# Editing a nanobody against an archaeal IF5A protein

How can a binder cover exposed hydrocarbon without stranding the charges around it? The target, an archaeal translation elongation factor IF5A C-terminal domain-containing protein, poses this problem. Its site mixes nonpolar side chains with acids and bases, and burying a charge costs energy unless a partner replaces the lost water.

Every structure and binding effect described here is computed, not measured.

Target sequence: MASASDLKKGSYFIHNNEPVRVIRKEVVVYGTHSHSKLKLFIQGLTEKGERNINLHHTDKVDIVEIIRKVGQVISKNDKVQIMDNVSYETLDANAPEEILNELNEGDLVTFVDFNGNVQIIDKRES

Starting nanobody: QVQLQESGGGSVQAGGSLRLSCVASGSIISDYNVDWYRQAPGKQRELVAGIDFLWLKNYGDFVKGRFTISRDNAKNTVYLQMDSLKPEDTAVYYCAALDVTDPSSDEYYWGHGTQVTVSS

This is the structural model for those sequences.
Amino acid sequence: MASASDLKKGSYFIHNNEPVRVIRKEVVVYGTHSHSKLKLFIQGLTEKGERNINLHHTDKVDIVEIIRKVGQVISKNDKVQIMDNVSYETLDANAPEEILNELNEGDLVTFVDFNGNVQIIDKRES
Amino acid sequence: QVQLQESGGGSVQAGGSLRLSCVASGSIISDYNVDWYRQAPGKQRELVAGIDFLWLKNYGDFVKGRFTISRDNAKNTVYLQMDSLKPEDTAVYYCAALDVTDPSSDEYYWGHGTQVTVSS
């Protein structure tokens, strides 16, 4: 498990059971200059704006390792259903509107899995 | 090493529109978080908009819905649509990219910038 000081702009970590992106990180000095904290500006996947939280440098954080996987679109109803091309597992996935409008059954996609939150991030041309 | 080239800048009257493009070469843009920054003479560089590899978008407070960032991975390009332009939007606009596939990397790659001039 990493510490908050390891976070940088663009990192994703789990905050209150959801993935959030670090927009920026500031060191805030207070008191007699013997103490500092980290002010993190973060944004969740469904949020339109940023919010901030304060952490100590040594606070443990669950940095998300982003592993890109390939899947195939099975259906496109209320949610997009894909099959993981390695595990053959069927997954319910979210997609950005920009990608969703171009997807058809049988298309190959690149996706990531954030603790059960499956997100399509690209349509593959293969 | 990714290389970025901005285009689409120019002169326009207040209320007008411009579309900036940031074309990447040497790498695939989908592996990067991409930001647009701007800098006017005598001012600090400031974030205009960002779009990350997961399509999460963020905007500077001054944008107030006037600008839209978008990405076309097939064309290896990120766009900034700028509507309702004001004279205070006059600046050099830069795109900047951060590689998200290398967790040890914190280096931003910058384009050369494109001038936007808005006359009243």
């Amino acid at each position: 498990m990493a510490s908050a000081s390891d976070l940088k702009k663009g990192s994703y970590f789990i905050h209150n059971n959801e993935p959030v992106r670090v927009i920026r990180k500031e060191v805030v000095v207070y008191g007699t200059h013997s103490h500092s904290k980290l002010k993190l500006f973060i944004q969740g996947l469904t949020e339109k704006g940023e919010r901030n939280i304060n952490l100590h440098h040594t606070d443990k954080v669950d940095i998300v390792e982003i592993i890109r996987k390939v899947g195939q679109v099975i259906s496109k109803n209320d949610k997009v259903q894909i099959m993981d091309n390695v595990s053959y597992e069927t997954l319910d996935a979210n997609a950005p509107e920009e990608i969703l409008n171009e997807l058809n059954e049988g298309d190959l996609v690149t996706f990531v899995d954030f603790n059960g939150n499956v997100q399509i991030i690209d349509k593959r041309e293969s | 090493q990714v290389q970025l080239q901005e285009s689409g800048g120019g002169s326009v009257q207040a209320g007008g529109s411009l579309r900036l493009s940031c074309v990447a070469s040497g790498s695939i843009i989908s592996d990067y978080n991409v930001d647009w920054y701007r800098q006017a003479p005598g001012k600090q560089r400031e974030l205009v908009a960002g779009i990350d590899f997961l399509w999460l978008k963020n905007y500077g407070d001054f944008v107030k819905g006037r600008f839209t960032i978008s990405r076309d991975n097939a064309k290896n390009t990120v766009y900034l649509q700028m509507d309702s332009l004001k004279p205070e939007d006059t600046a050099v606009y830069y795109c900047a990219a951060l590689d998200v596939t290398d967790p040890s990397s914190d280096e931003y790659y910058w384009g050369h910038g494109t001038q936007v001039t808005v006359s009243s």

Numbering runs sequentially along each chain, without an antibody numbering scheme. All edits are to the binder. Each design is built on and compared with the current lead, initially the starting nanobody.

## Design 1: I29N

The binder's I29, in CDR1, has no consistent contact with the target. Does I29N weaken or strengthen binding?

Prediction: It strengthens binding, and this design becomes the current lead. N29 rests against target D122, while neighbouring binder S30 gains contact with target I121 and a backbone hydrogen bond to D122. A small polar residue probably helps the loop settle beside this acid.

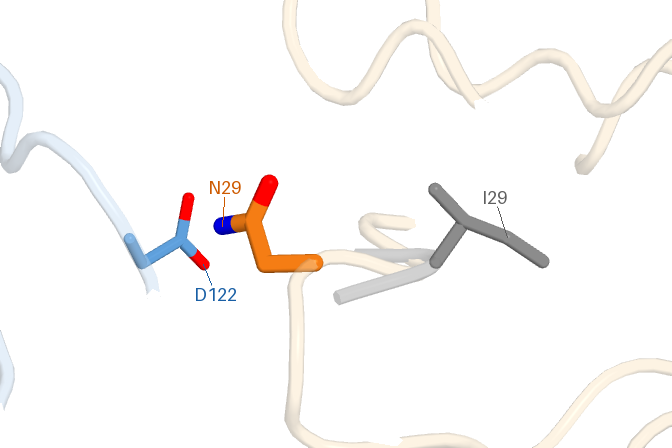
I29N near target D122, with the old binder laid onto the new pose, the old side chain gray, the new one orange and the target blue. Throughout, dashed lines are the polar contacts of just the one model drawn; the text follows the consensus of the predictions, so the two can differ.

## Design 2: Y108E

In CDR3, the binder's Y108 only grazes target K9. Can Y108E be regarded as beneficial for engagement of the target?

Prediction: Yes, it is beneficial, and the edit is kept. E108 forms a salt bridge with K9, and binder L98 now touches that lysine too. Charge pairing likely suits K9 better than a glancing aromatic contact.

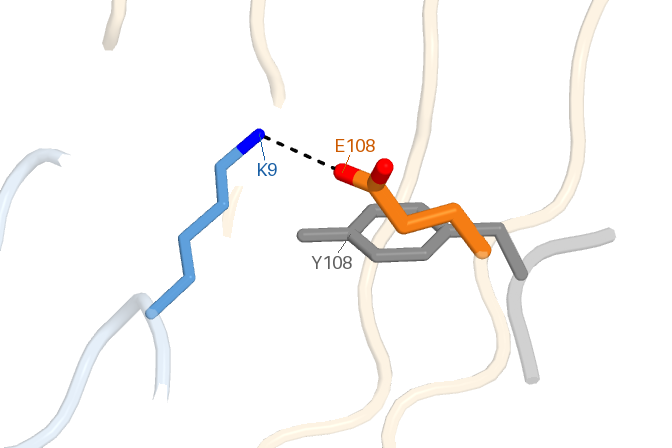
Y108E beside target K9.

## Design 3: N58T, T101S and P103L

The binder's N58, in CDR2, lies against target I23. In CDR3, T101 touches target R68 and P103 skims target K8. Is the combined effect of N58T, T101S and P103L on affinity positive, negative or null?

Prediction: Positive, and all three edits enter the current lead. T58 keeps the I23 contact and hydrogen-bonds to target R21 and Q43. S101 eases away from R68, and the L103 backbone hydrogen-bonds to K8. Threonine's hydroxyl and methyl seem suited to this mixed patch, but no edit can be credited alone.

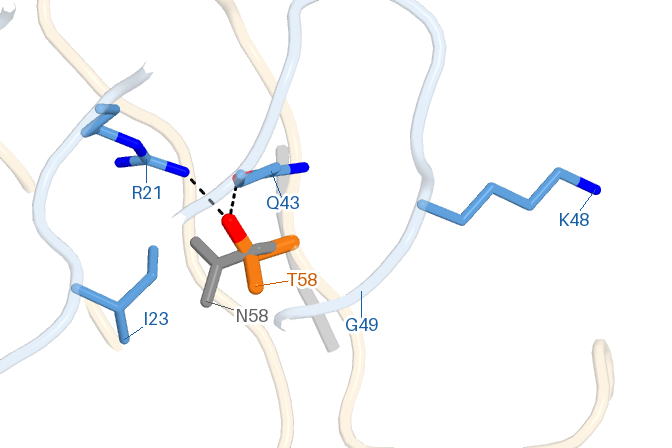
N58T among target R21, I23 and Q43.

## Design 4: L98I

The binder's L98, in CDR3, rests against target K9. Does L98I favour or disfavour binding?

Prediction: It disfavours binding and is dropped. I98 still touches K9, although binder L56 loses target R21. Branching nearer the backbone may shift the loops, but the contacts give no clear explanation.

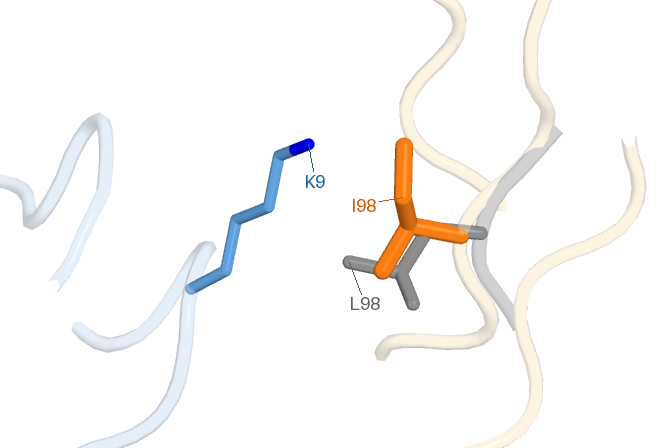
L98I beside target K9.

## Design 5: W55R

The binder's W55, in CDR2, lies against target P96, E98 and I99 and hydrogen-bonds to the backbone of target I121. Would you expect W55R to loosen the binder's hold?

Prediction: Yes, it loosens greatly, so W55 stays. R55 retains the P96, I99 and I121 interactions and forms salt bridges with target E98 and D122, but binder S30 loses its contacts with D122. The new charge pairs apparently cannot replace the broad indole ring, and may compete with S30.

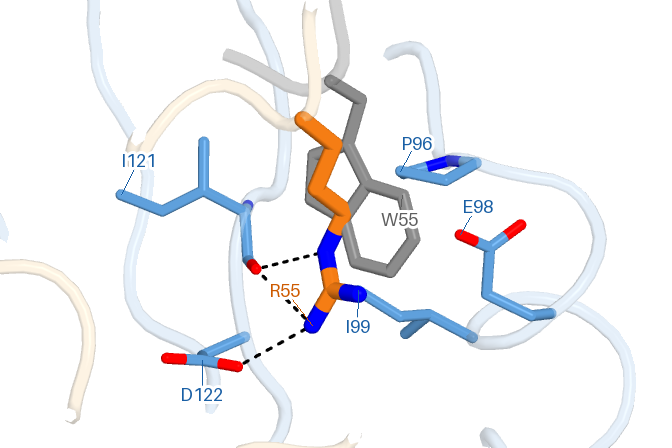
W55R among target P96, E98, I99, I121 and D122.

## Design 6: W55F, L56Y and T58S

Near W55 and its hydrogen bond to target I121, the binder's L56 touches target Y12, R21, Q43 and L45, while T58 engages target R21, I23 and Q43. Do W55F, L56Y and T58S together weaken or strengthen binding?

Prediction: They weaken it, and the set is discarded. F55 keeps the packing but has no ring NH to donate. Y56 touches only target L45 and F114, and S58 retains only its bond to R21. Binder K57 and Y59 also lose backbone hydrogen bonds, to target Q43 and K48 respectively. Any of the edits could contribute.

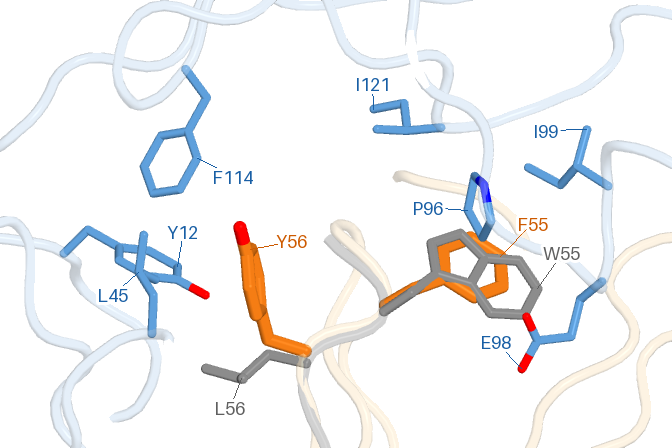
W55F and L56Y near target Y12, L45, P96, I99, F114 and I121.

## Design 7: L54F

The binder's L54, in CDR2, nestles against target Y12 and F114. Can L54F be regarded as beneficial for engagement?

Prediction: No, it is detrimental, and leucine stays. F54 keeps F114, reaches target L45, V112 and Q119, and makes a backbone hydrogen bond to Q119, but it leaves Y12. The larger ring may fit only by moving away from leucine's position.

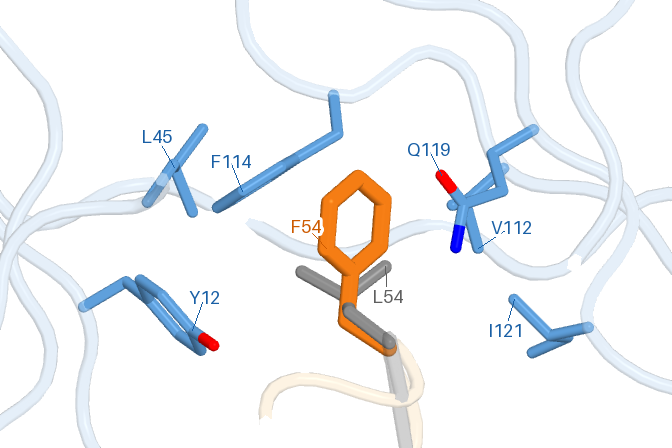
L54F among target Y12, L45, V112, F114 and Q119.

## Design 8: N29F

In the current lead, the binder's N29 lightly touches target D122. Is the effect of N29F on affinity positive, negative or null?

Prediction: Negative, so N29 remains. F29 finds no lasting partner, and binder S30 loses its contact with target I121 and its backbone bonds to target R68 and D122. Position 29 seems to matter mainly through how it places its neighbour.

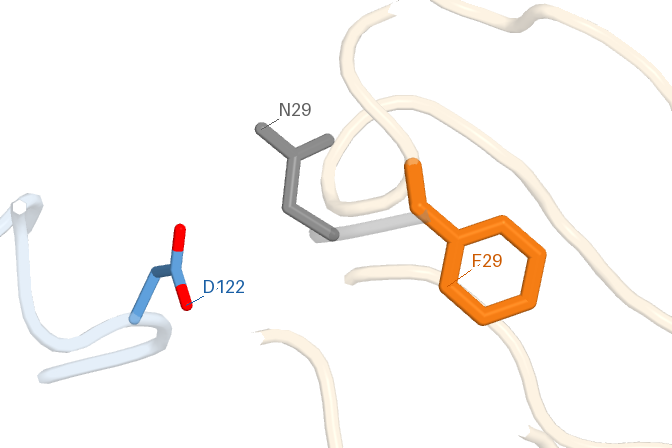
N29F near target D122.

## Design 9: K57R

The binder's K57, in CDR2, hydrogen-bonds through its backbone to target Q43. Does K57R favour or disfavour binding?

Prediction: It does neither appreciably, and the current lead stands. R57 keeps that bond and adds a salt bridge with target E98. Competition from water may cancel what the charge pair offers.

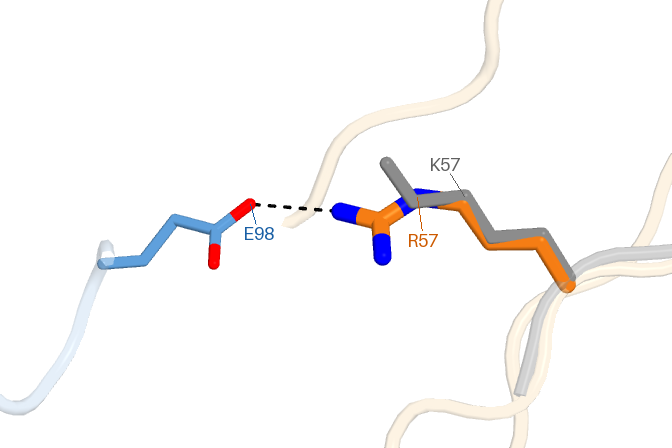
K57R beside target E98.

## Design 10: L54Y

This edit puts tyrosine where the binder's L54 meets target Y12 and F114. Would you expect L54Y to loosen the hold?

Prediction: Yes, it loosens, and the edit is set aside. Y54 makes the same contacts as F54 and likewise gives up Y12. The matching results suggest that the bulky ring is the difficulty, with or without a hydroxyl.

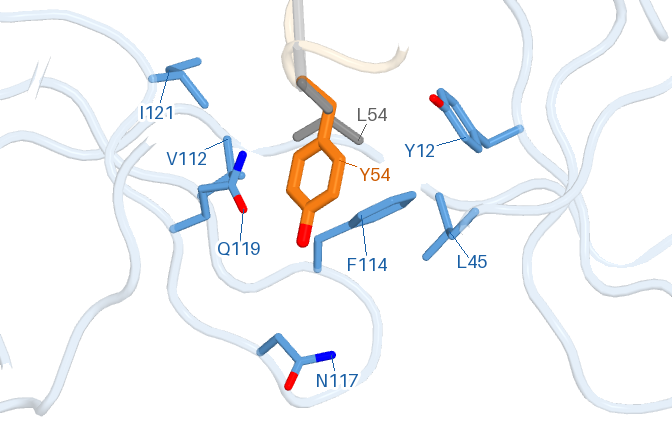
L54Y among target Y12, L45, V112, F114 and Q119.

## Design 11: L103F

The binder's L103 meets target K8 through a backbone hydrogen bond. Does L103F weaken or strengthen binding?

Prediction: Neither; binding is about steady, and L103 is retained. F103 preserves the bond and also touches target G10 and S11. These small residues probably offer the ring little nonpolar surface to bury.

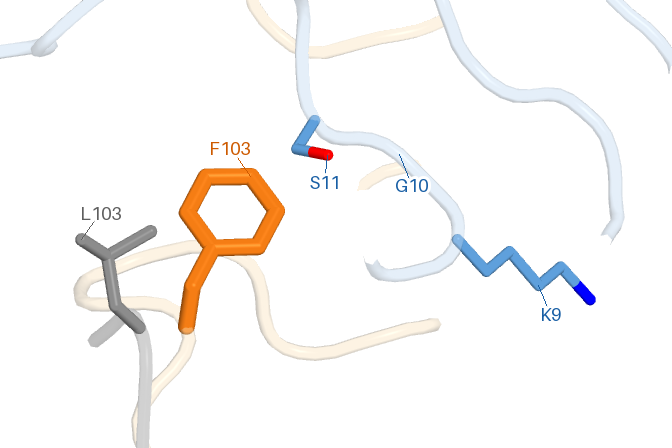
L103F beside target K9, G10 and S11.

## Design 12: D31E, F53L and L98V

The binder's D31, in CDR1, forms a salt bridge with target R68. Its F53, in CDR2, sits against target Y12 and I66, and its L98 against target K9. Can D31E, F53L and L98V together be regarded as beneficial?

Prediction: No, they are highly detrimental, and none is kept. E31 loses the salt bridge, L53 only brushes its surroundings, and V98 still touches K9. Binder S30 also loses its hydrogen bonds to target D122. Both the longer acid and the missing ring are plausible causes, but their effects cannot be separated from each other or from L98V.

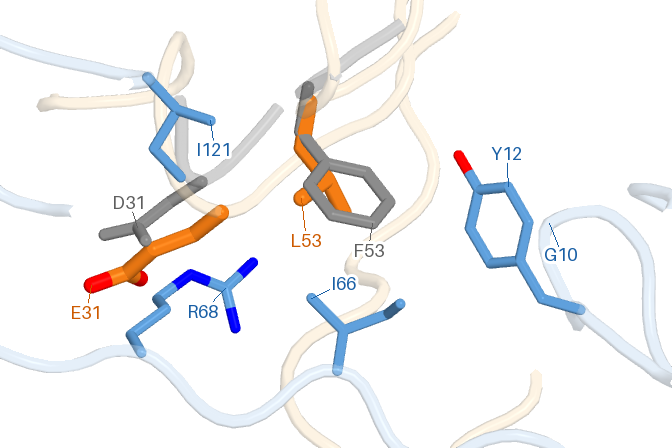
D31E and F53L near target Y12, I66, R68 and I121.

## Design 13: T58P

The binder's T58 hydrogen-bonds to target R21 and Q43 and touches target I23. Is the effect of T58P on affinity positive, negative or null?

Prediction: Strongly negative, so T58 stays. P58 keeps only I23, and the flanking binder residues K57 and Y59 lose their backbone bonds to target Q43 and K48. Proline lacks a hydroxyl and constrains the backbone, which probably disturbs this whole stretch.

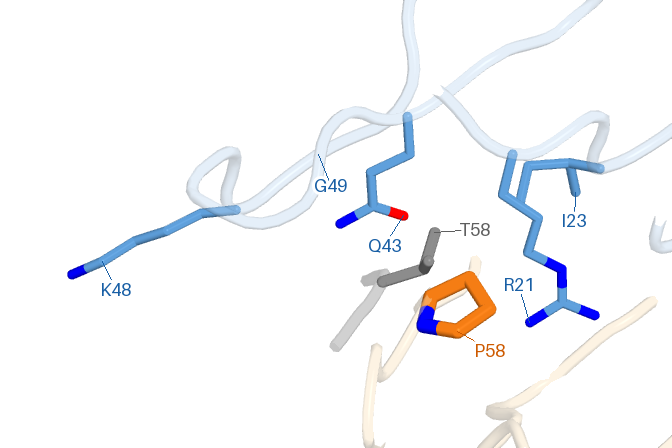
T58P among target R21, I23, Q43 and K48.

## Design 14: V100G

The binder's V100, in CDR3, makes only slight contact with target R68. Does V100G favour or disfavour binding?

Prediction: It disfavours binding sharply and is dropped. G100 has no persistent target contact, and binder S30 loses target I121 and its backbone bonds to R68 and target D122. Valine may brace the binder's own loops, a job that flexible glycine would do poorly.

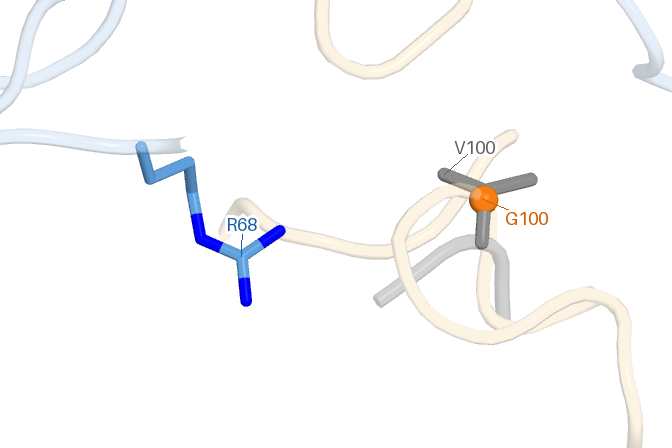
V100G near target R68.

## Design 15: S104V

The binder's S104, in CDR3, just brushes target K8. Would you expect S104V to loosen the hold?

Prediction: No, the hold is essentially unchanged, as is the current lead. V104 makes a backbone hydrogen bond to K8, while binder S30 loses its side-chain bond to target D122. These may offset each other, or both may matter little.

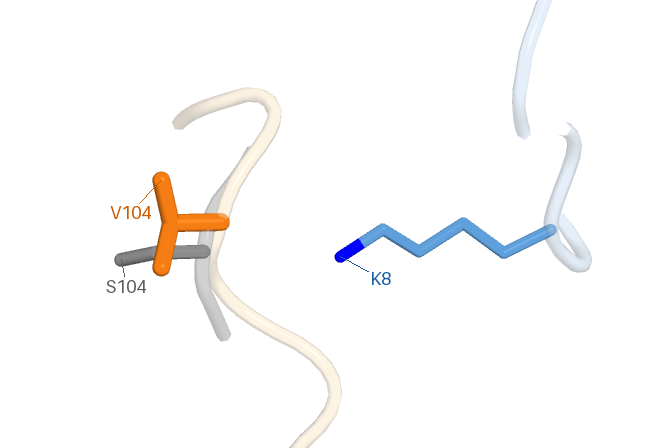
S104V beside target K8.

## Design 16: N29I

This edit restores the starting residue where the binder's N29 grazes target D122. Does N29I weaken or strengthen binding?

Prediction: It weakens binding greatly, and N29 stays. I29 makes no stable target contact, and binder S30 loses the same interactions as with F29. Both hydrophobic residues seem to leave CDR1 less well seated than asparagine does.

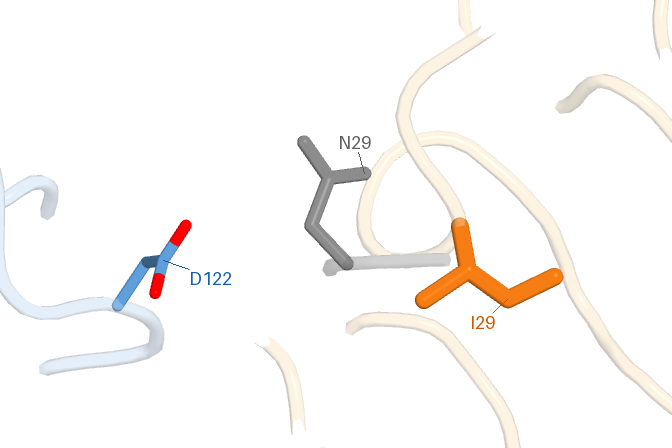
N29I near target D122.

## Design 17: S30H, D52N and L98M

The binder's S30 engages target R68, I121 and D122. Its D52, in CDR2, hydrogen-bonds to target Y12 and forms a salt bridge with target R21, and its L98 touches target K9. Can S30H, D52N and L98M together be regarded as beneficial?

Prediction: No, they are highly detrimental and are discarded. H30 still reaches I121 and D122 but lacks serine's backbone bonds. N52 exchanges Y12 and R21 for a hydrogen bond to the target L45 backbone, and M98 leaves K9. Removing the charge opposite R21 is a plausible cost, though it is not tested alone.

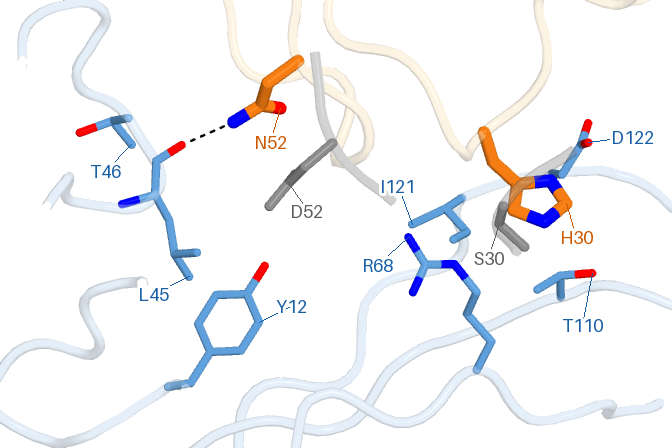
S30H and D52N near target Y12, L45, R68, I121 and D122.

## Design 18: F53V

The ring of the binder's F53 contacts target Y12 and I66. Is the effect of F53V on affinity positive, negative or null?

Prediction: Strongly negative, so F53 is retained. V53 only skims target R68 and I121, and binder S30 loses target D122. Valine is probably too short to fill this space, consistent with the faint contacts of L53 in design 12.

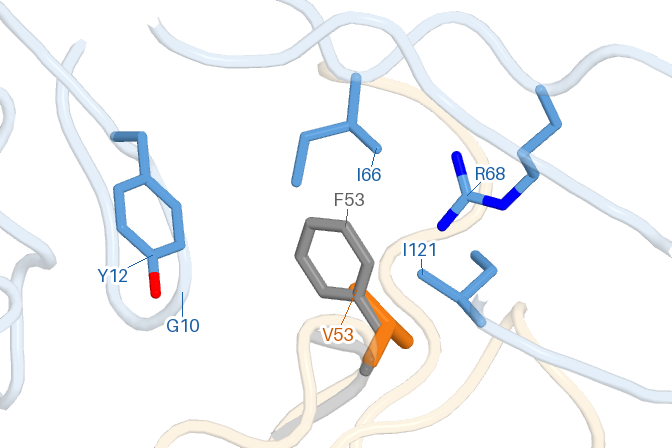
F53V near target Y12, I66, R68 and I121.

## The resulting nanobody

Design 3 is the best overall, carrying I29N, N58T, T101S, P103L and Y108E. It is predicted to bind far better than the start, with a confidently modelled interface.

Final sequence: QVQLQESGGGSVQAGGSLRLSCVASGSINSDYNVDWYRQAPGKQRELVAGIDFLWLKTYGDFVKGRFTISRDNAKNTVYLQMDSLKPEDTAVYYCAALDVSDLSSDEEYWGHGTQVTVSS

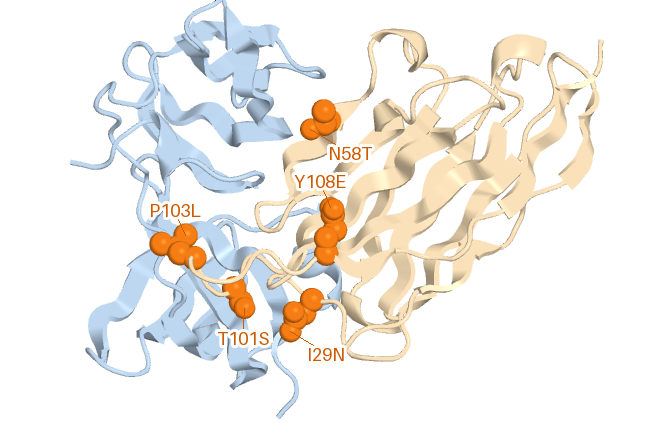
The final complex, with the target pale blue, the binder pale orange and side chains that differ from the start as orange spheres.

## What this target wants from a binder

In CDR2, the predictions favour closely fitted hydrophobic side chains: F53 against target Y12 and I66, L54 against target Y12 and F114, and W55 against target P96 and I99, with a hydrogen bond to the target I121 backbone. Binder D52, L56 and T58 surround target R21 with an acid, a nonpolar chain and a hydroxyl, although the case for D52 and L56 rests on combined edits.

In CDR1, they favour small, polar N29 beside S30, which engages target R68, I121 and D122, while binder D31 pairs with R68. In CDR3, they favour L98 and acidic E108 at target K9, which binder D35 and Y37 also engage, along with V100 as a likely brace.

The edits to avoid, on these predictions, are bulky hydrophobes at binder position 29, valine at 53, aromatic rings at 54, arginine at 55, proline at 58, isoleucine at 98 and glycine at 100. Binder positions 57, 103 and 104 tolerate the substitutions tried, but their added contacts bring no computed gain.